Student: The target is a YbaB/EbfC DNA-binding family protein from Mycolicibacterium thermoresistibile: MTADRPVSGLPHLLGEARRFDAAMARARARLTILDDALDELGAVRGRAASPCGHAAAEVDHTGCLIGLTLTPAAARLDPGRVGDLIVETSTAAVQDLHRRRCRSVRELIAQLGVN

The starting antibody Fv is: VH: QVQLQQPGAELVKPGASVKLSCKASGYTFTVYFMHWVKQRPGRGLEWIGRILPFLDAAKYNEKFKSKATLTVDKPSSTAYMQLSSLTSEDSAVYYCARNDVYGRGGDFYWGQGTTLTVSS VL: QAVVTQESALTTSPGETVTLTCRSSTGAVTTNNYVNWVQEKPDHLFTGLIGGTNKRVPGVPARFSGSLIGDKAALTITGAQTEDEAIYFCALRSRGLWVFGGGTKLTVL

In silico complex, binder last:
């Protein structure tokens, strides 16, 4: 008797469903890594203080100056020297921002791996 | 059905390194973030970092970047945390905890913790 | 690094409603912090209660609910029971980093 060999699709369909679920989970995990990196990049700040200690600057992730502190002693300097000090300190803060952004991008690349 | 098995205790000498294990079962290990958390008596919980096994993608709390290294062994579904240059401040209970795929909206499922004692 | 602050201790009675809060030093707590609430019972037994601000973990009693109240996250226990005596931690996520609060010890008398 050649018994009917019912080929149940259930084990095959369950296998395909599991593979699809695993692929979706991996994609969501990668999106989590990317979303966190975007938030981190938006929160990066650059900071610097002058070597003399009279000025400190902070810039946001766009390079916009969002903080500037001058000591009372800075008020006794020539106005032109104070101006130079502010430009130099602000420029150093932007350089610090660039270094921090580069570090964040390198960390993101490492987390995503190479396929 | 999800289980995270950790050794109950480890005793180590100062200056040494230790590798704490967390064996996972009951779920697809590779696609969920595994987190590590430190608990000292009276000091609450500190998040150390997390790893995504299928990418070997680790992210650390800055405080722990020079102290902890997170790795996985995918075939055995086991996560590891290596702690280096041990001091008495490293004496604590260390937990592994699984979070959902997003790592941001789901619950933490916790291991039982490993009590690490660093004693001279 | 952000500091997450919780009440150190609260006392309630069976049947009462109690609310635990969770504050961040960096600003208002929002849904983007994906607040988690975790219960610790004796012998380091941790059980997740709430994830994603207000999503109850399957199997957690309906008396536990999570919300945002003003600038804080809140865990509300409506009709507290004696078995709810425990330490409750909140955790906030920001940019892939988690910060835990110091924990609130809830006593049910």
């Amino acid at each position: 008797m050649t018994a009917d060999r019912p080929v149940s699709g259930l084990p095959h369909l369950l296998g395909e469903a599991r593979r699809f679920d695993a692929a979706m989970a991996r994609a969501r995990a990668r999106l989590t890594i990317l979303d966190d990196a975007l938030d981190e990049l938006g929160a990066v700040r650059g900071r610097a203080a002058s070597p003399c200690g009279h000025a400190a600057a902070e810039v946001d992730h766009t390079g916009c100056l969002i903080g500037l502190t001058l000591t009372p002693a800075a008020a006794r300097l020539d106005p032109g020297r104070v101006g130079d000090l502010i430009v130099e300190t602000s420029t150093a803060a932007v350089q610090d921002l660039h270094r921090r952004r580069c570090r964040s991008v390198r960390e993101l690349i490492a987390q995503l791996g190479v396929n | 059905q999800v289980q995270l098995q950790q050794p109950g205790a480890e005793l180590v000498k100062p200056g040494a390194s230790v590798k704490l294990s967390c064996k996972a079962s009951g779920y697809t290990f590779t696609v969920y973030f595994m987190h590590w958390v430190k608990q000292r008596p009276g000091r609450g919980l500190e998040w150390i970092g997390r790893i995504l096994p299928f990418l070997d993608a680790a992210k650390y709390n800055e405080k722990f970047k020079s102290k902890a290294t997170l790795t996985v062994d995918k075939p055995s579904s086991t996560a590891y945390m290596q702690l280096s240059s041990l001091t008495s401040e490293d004496s604590a209970v260390y937990y592994c905890a699984r979070n959902d795929v997003y790592g941001r909206g789901g619950d933490f499922y916790w291991g039982q913790g490993t009590t690490l004692t660093v004693s001279s | 690094q952000a500091v997450v602050t919780q009440e150190s201790a609260l006392t309630t009675s069976p049947g009462e409603t109690v609310t635990l809060t969770c504050r961040s030093s960096t600003g208002a707590v929002t849904t983007n912090n994906y607040v988690n609430w975790v219960q610790e019972k004796p012998d380091h037994l941790f059980t997740g209660l709430i994830g994603g601000t207000n999503k109850r973990v399957p199997g957690v009693p309906a008396r536990f609910s999570g919300s945002l109240i003003g600038d804080k996250a809140a865990l509300t226990i409506t009709g507290a029971q004696t078995e709810d005596e425990a330490i409750y931690f909140c955790a906030l996520r920001s940019r892939g980093l988690w910060v835990f609060g110091g924990g609130t010890k809830l006593t049910v008398l």

Where do they meet?

Tutor: On target helices spanning Ala25 to Ala43 and Arg103 to Leu112. Hydrophobic heavy-chain residues cover the area around Ala29 and Ile33, while basic residues face Asp35, Asp36, Asp39 and Glu40. Antibody residues carry H: or L: and are numbered sequentially along each chain; unprefixed residues are the target's. All structures and binding effects here are computed, not measured.

Student: What does the first step, H:Ala58Lys + L:Asn32Arg, do?

Tutor: It is predicted to improve binding and becomes the current lead. In CDR-L1, asparagine had no stable contact, whereas L:Arg32 forms salt bridges with Asp35 and Asp39. H:Lys58 only grazes Gln111, as alanine did. H:Arg50 and L:Arg93 also gain salt bridges, while L:Arg95 and L:Gly96 lose contacts. Better charge pairing may explain the gain, but neither mutation is isolated here.

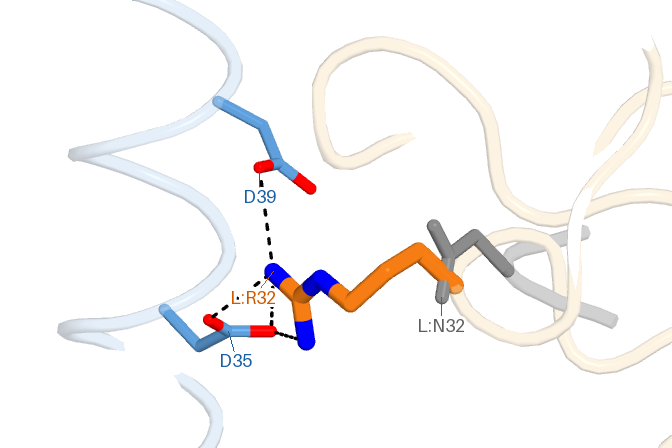
L:Asn32Arg beside Asp35 and Asp39, with the old side chain gray, the new one orange and target residues blue. Dashes in these pictures mark polar contacts in a single prediction; the description keeps to bonds found in a majority of the models.

Student: And H:Val31Phe + H:Arg50His + L:Arg95Lys?

Tutor: Predicted affinity decreases sharply, and no reliable complex emerges. H:Val31 rested against Ala25, L:Arg95 against Ala43, and H:Arg50 bonded to Asp36 and Gln111. Phenylalanine may be too bulky, or histidine too short and weakly charged, but the causes cannot be separated.

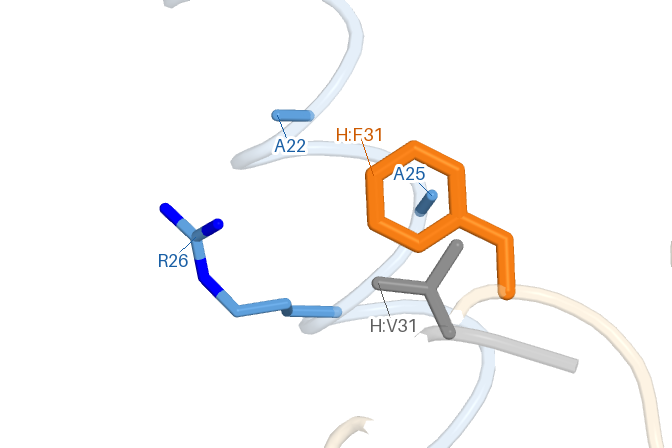
H:Val31Phe, overlaid on the earlier pose, near Ala22, Ala25 and Arg26.

Student: What about H:Lys59Tyr + H:Arg104Lys?

Tutor: This is a poorer predicted binder than the current lead. H:Tyr59 packs and hydrogen-bonds with Glu40, replacing lysine's salt bridge. In CDR-H3, H:Arg104 sat near the like-charged Arg28, while H:Lys104 just brushes Asp35. Losing the Glu40 charge pair is a plausible cost.

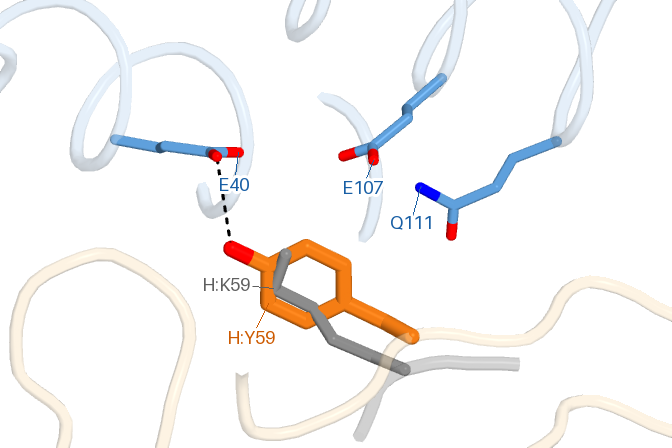
H:Lys59Tyr with Glu40, Glu107 and Gln111.

Student: How does H:Phe33Leu + L:Arg32Glu + L:Gly96Gln fare?

Tutor: It scores far below the current lead, with no dependable placement. H:Phe33 covered Ala29, Thr32 and Ile33, and leucine offers less surface. L:Glu32 would put negative charge beside Asp35 and Asp39, and L:Gln96 adds bulk where glycine skimmed Asp36 and Asp39. Any of these could hurt.

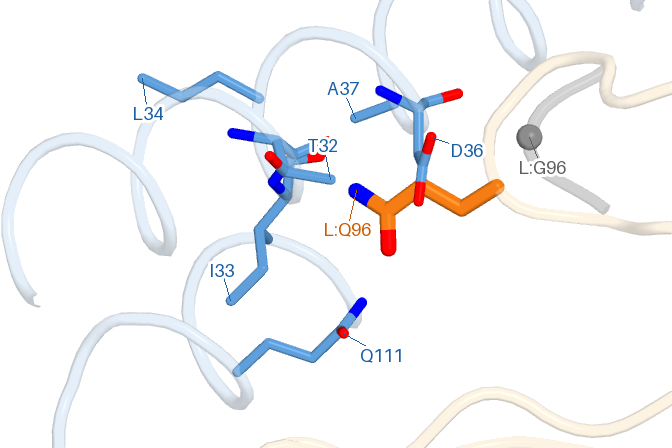
L:Gly96Gln, overlaid on the earlier pose, near Thr32, Ile33, Leu34, Asp36, Ala37 and Gln111.

Student: And H:Val101Asn alone?

Tutor: It is computed to be strongly unfavorable, leaving the binding geometry uncertain. This CDR-H3 valine only lightly touched Arg28, Ala29 and Thr32, so the contacts don't explain so large a loss. Perhaps its branched, nonpolar side chain supports the loop.

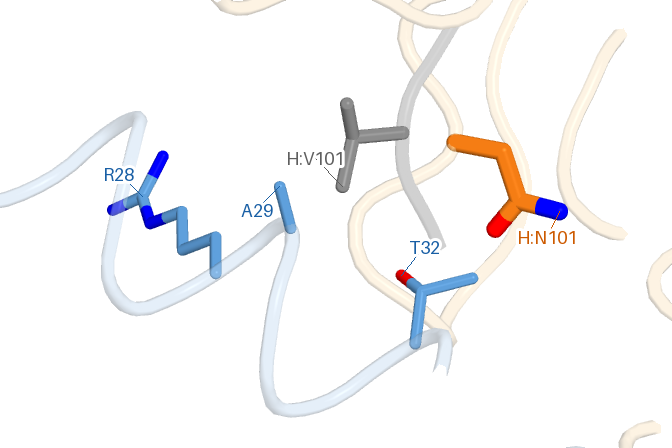
H:Val101Asn beside Arg28, Ala29 and Thr32.

Student: What about its neighbor, H:Tyr102Ile?

Tutor: Predicted affinity is essentially unchanged, so tyrosine stays. Its ring lay against Thr32 and Asp35; isoleucine keeps the Thr32 packing and adds a backbone hydrogen bond there. H:Arg50 and L:Arg93 lose salt bridges as L:Arg95 and L:Gly96 regain contacts, so the exchanges may cancel.

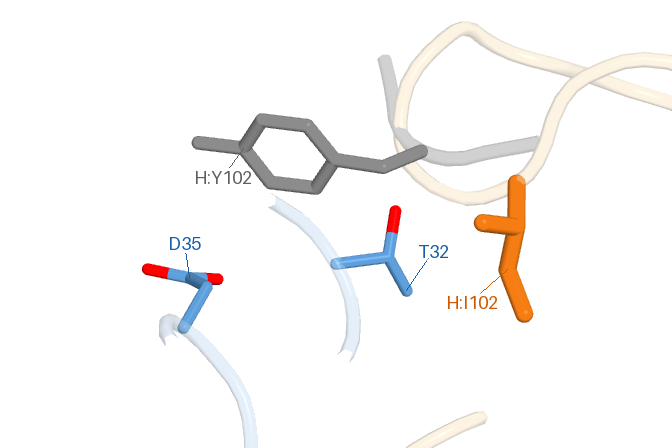
H:Tyr102Ile beside Thr32 and Asp35.

Student: What happens with H:Gly103Tyr + H:Arg104Gly + L:Leu97Arg?

Tutor: Predicted affinity increases, and all three mutations enter the current lead. H:Tyr103 lies against Arg28, where glycine had no lasting contact. H:Gly104 removes the positive charge near that same arginine. In CDR-L3, L:Arg97 forms a salt bridge with Glu40, which leucine did not engage. Each is chemically sensible, but the gain belongs to the set.

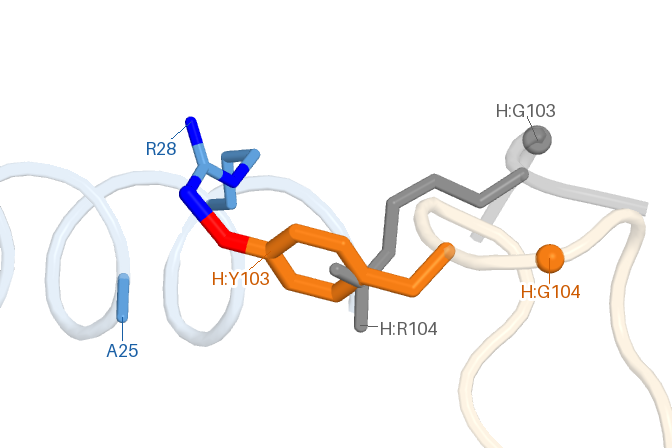
H:Gly103Tyr + H:Arg104Gly near Ala25 and Arg28, with the old binder overlaid on the new pose.

Student: And H:Val31Thr + H:Arg50Leu?

Tutor: The pair is predicted to impair binding severely, and no credible pose results. Threonine adds polarity where valine met Ala25, and leucine cannot supply H:Arg50's hydrogen bond to Gln111. Both steps that alter these positions change them together, so either could be the sensitive one.

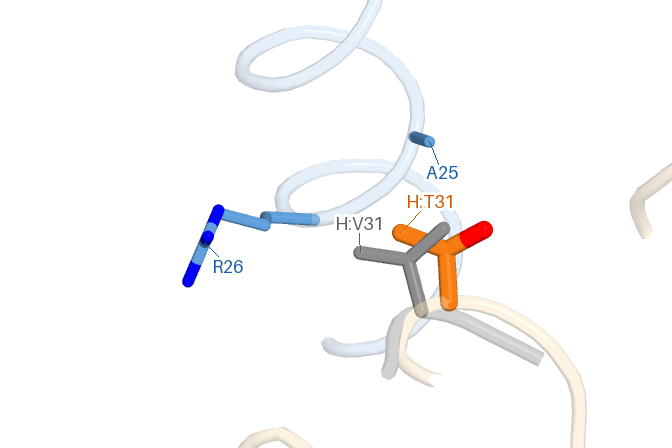
H:Val31Thr, overlaid on the earlier pose, near Ala25 and Arg26.

Student: What does the reversion L:Arg32Asn do?

Tutor: It scores about level with the current lead, which keeps arginine. The salt bridges to Asp35 and Asp39 disappear with nothing replacing them. They seem dispensable in this background, perhaps because other basic residues already face the acidic patch.

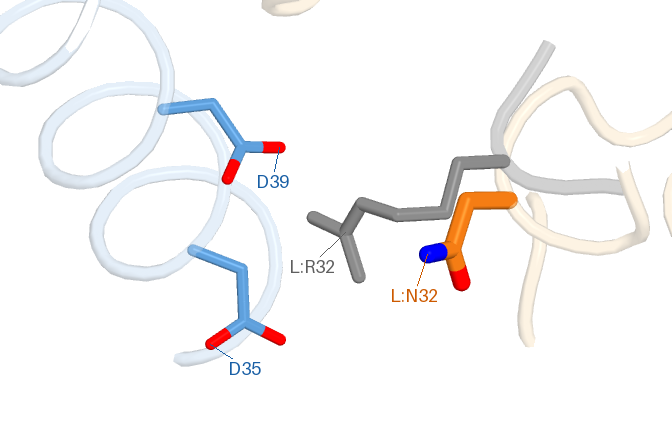
L:Arg32Asn beside Asp35 and Asp39.

Student: How about H:Asp100Trp?

Tutor: It is computed to be unfavorable, so aspartate remains. Tryptophan packs against Arg28 where aspartate had no persistent contact, and H:Tyr103 gains Leu31. Those additions don't explain the loss; aspartate may help shape CDR-H3 or offset nearby positive charge.

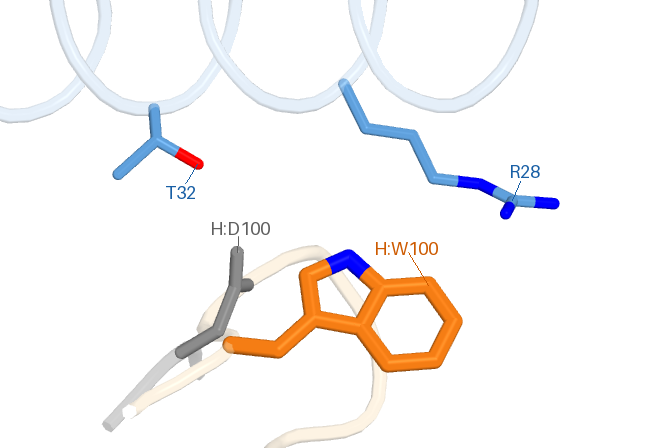
H:Asp100Trp beside Arg28 and Thr32.

Student: And H:Leu55Val + H:Tyr103Phe + L:Gly96His?

Tutor: This is a much poorer predicted binder, and its placement is unresolved. H:Leu55 reached Arg30 and Leu112, which valine may be too short to do. Phenylalanine keeps the ring that met Arg28 but drops the hydroxyl. L:Gly96 hydrogen-bonded to Asp36 through its backbone, and histidine might crowd that approach, like glutamine earlier, though neither is tested alone.

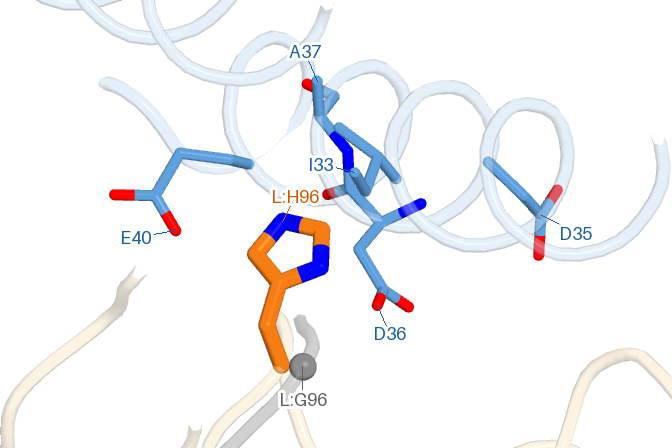
L:Gly96His, overlaid on the earlier pose, near Ile33, Asp35, Asp36, Ala37 and Glu40.

Student: What about L:Arg95Gly?

Tutor: It scores above the current lead and replaces it. Arginine lay across Asp39, Glu40 and Ala43 without a salt bridge, whereas glycine makes a backbone hydrogen bond to Asp39. Removing the side chain may let CDR-L3 settle closer. The framework's H:Lys65 also comes near the like-charged Arg103, evidently a tolerable approach.

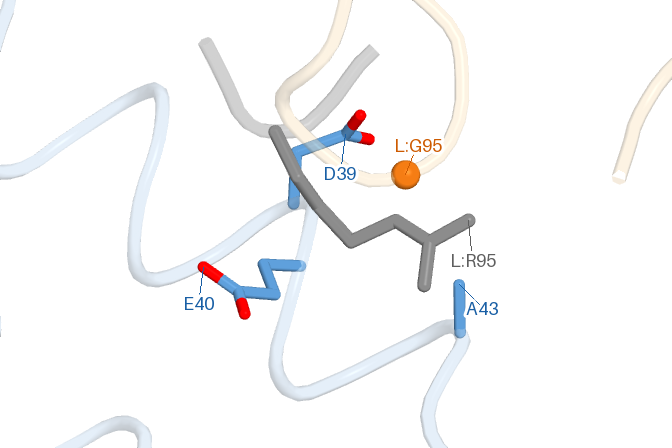
L:Arg95Gly near Asp39, Glu40 and Ala43, with the old binder overlaid on the new pose.

Student: And H:Phe54Tyr?

Tutor: It is computed to be roughly neutral, so phenylalanine stays in CDR-H2. It packed against Arg26, Ala29 and Arg30; tyrosine keeps Arg26 and hydrogen-bonds to Arg30. H:Phe33, H:Tyr102 and H:Tyr103 pick up contacts without net benefit. Either ring seems to suit this spot.

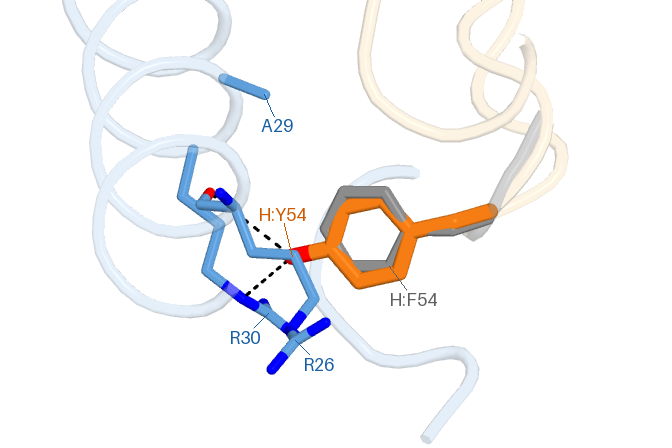
H:Phe54Tyr beside Arg26, Ala29 and Arg30.

Student: What does L:Arg97Gln do?

Tutor: Predicted affinity holds about steady, and arginine is retained. Glutamine gives up the Glu40 salt bridge, suggesting that it is dispensable, possibly because H:Lys59 also pairs with Glu40.

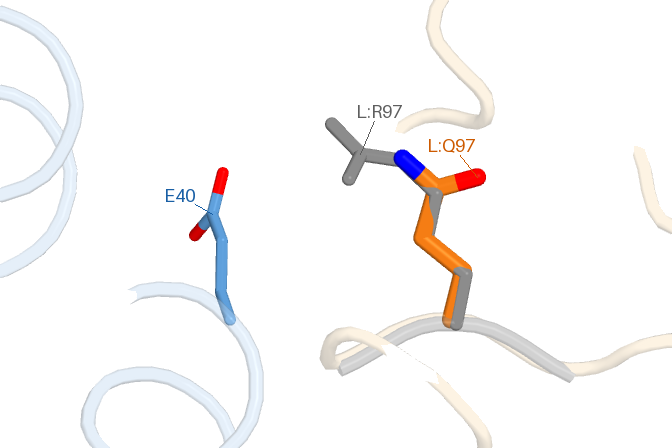
L:Arg97Gln beside Glu40.

Student: Which design is best overall?

Tutor: The one carrying H:Ala58Lys + H:Gly103Tyr + H:Arg104Gly + L:Asn32Arg + L:Arg95Gly + L:Leu97Arg. It is a far better predicted binder than the start, with a confidently modelled interface: VH: QVQLQQPGAELVKPGASVKLSCKASGYTFTVYFMHWVKQRPGRGLEWIGRILPFLDAKKYNEKFKSKATLTVDKPSSTAYMQLSSLTSEDSAVYYCARNDVYYGGGDFYWGQGTTLTVSS VL: QAVVTQESALTTSPGETVTLTCRSSTGAVTTRNYVNWVQEKPDHLFTGLIGGTNKRVPGVPARFSGSLIGDKAALTITGAQTEDEAIYFCALRSGGRWVFGGGTKLTVL

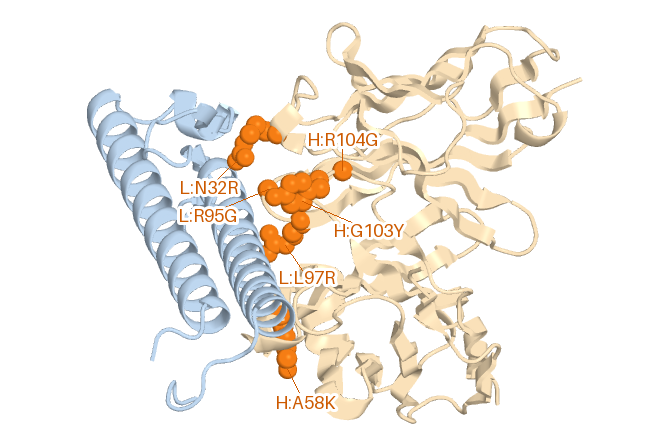
The final complex, target pale blue and binder pale orange, with side chains that differ from the start as orange spheres.

Student: So what does this target want from a binder?

Tutor: The predictions favor nonpolar packing beside charge pairing. H:Val31, H:Phe33, H:Leu52 and H:Leu55 cover Ala25, Ala29, Arg30, Thr32 and Ile33, with either phenylalanine or tyrosine at H:54. H:Arg50 bonds to Asp36 and Gln111, H:Lys59 to Glu40, H:Lys65 to Glu107, and L:Arg93 to Asp35, Asp36 and Asp39. The arginines at L:32 and L:97 appear individually optional. Glycines at L:95 and L:96 bring the backbone to Asp39.

The predictions disfavor asparagine at H:101, tryptophan at H:100 and arginine at L:95. Combined mutations suggest, less firmly, keeping H:Arg50 and H:Lys59, and avoiding bulk at L:96, acid at L:32 and positive charge near Arg28.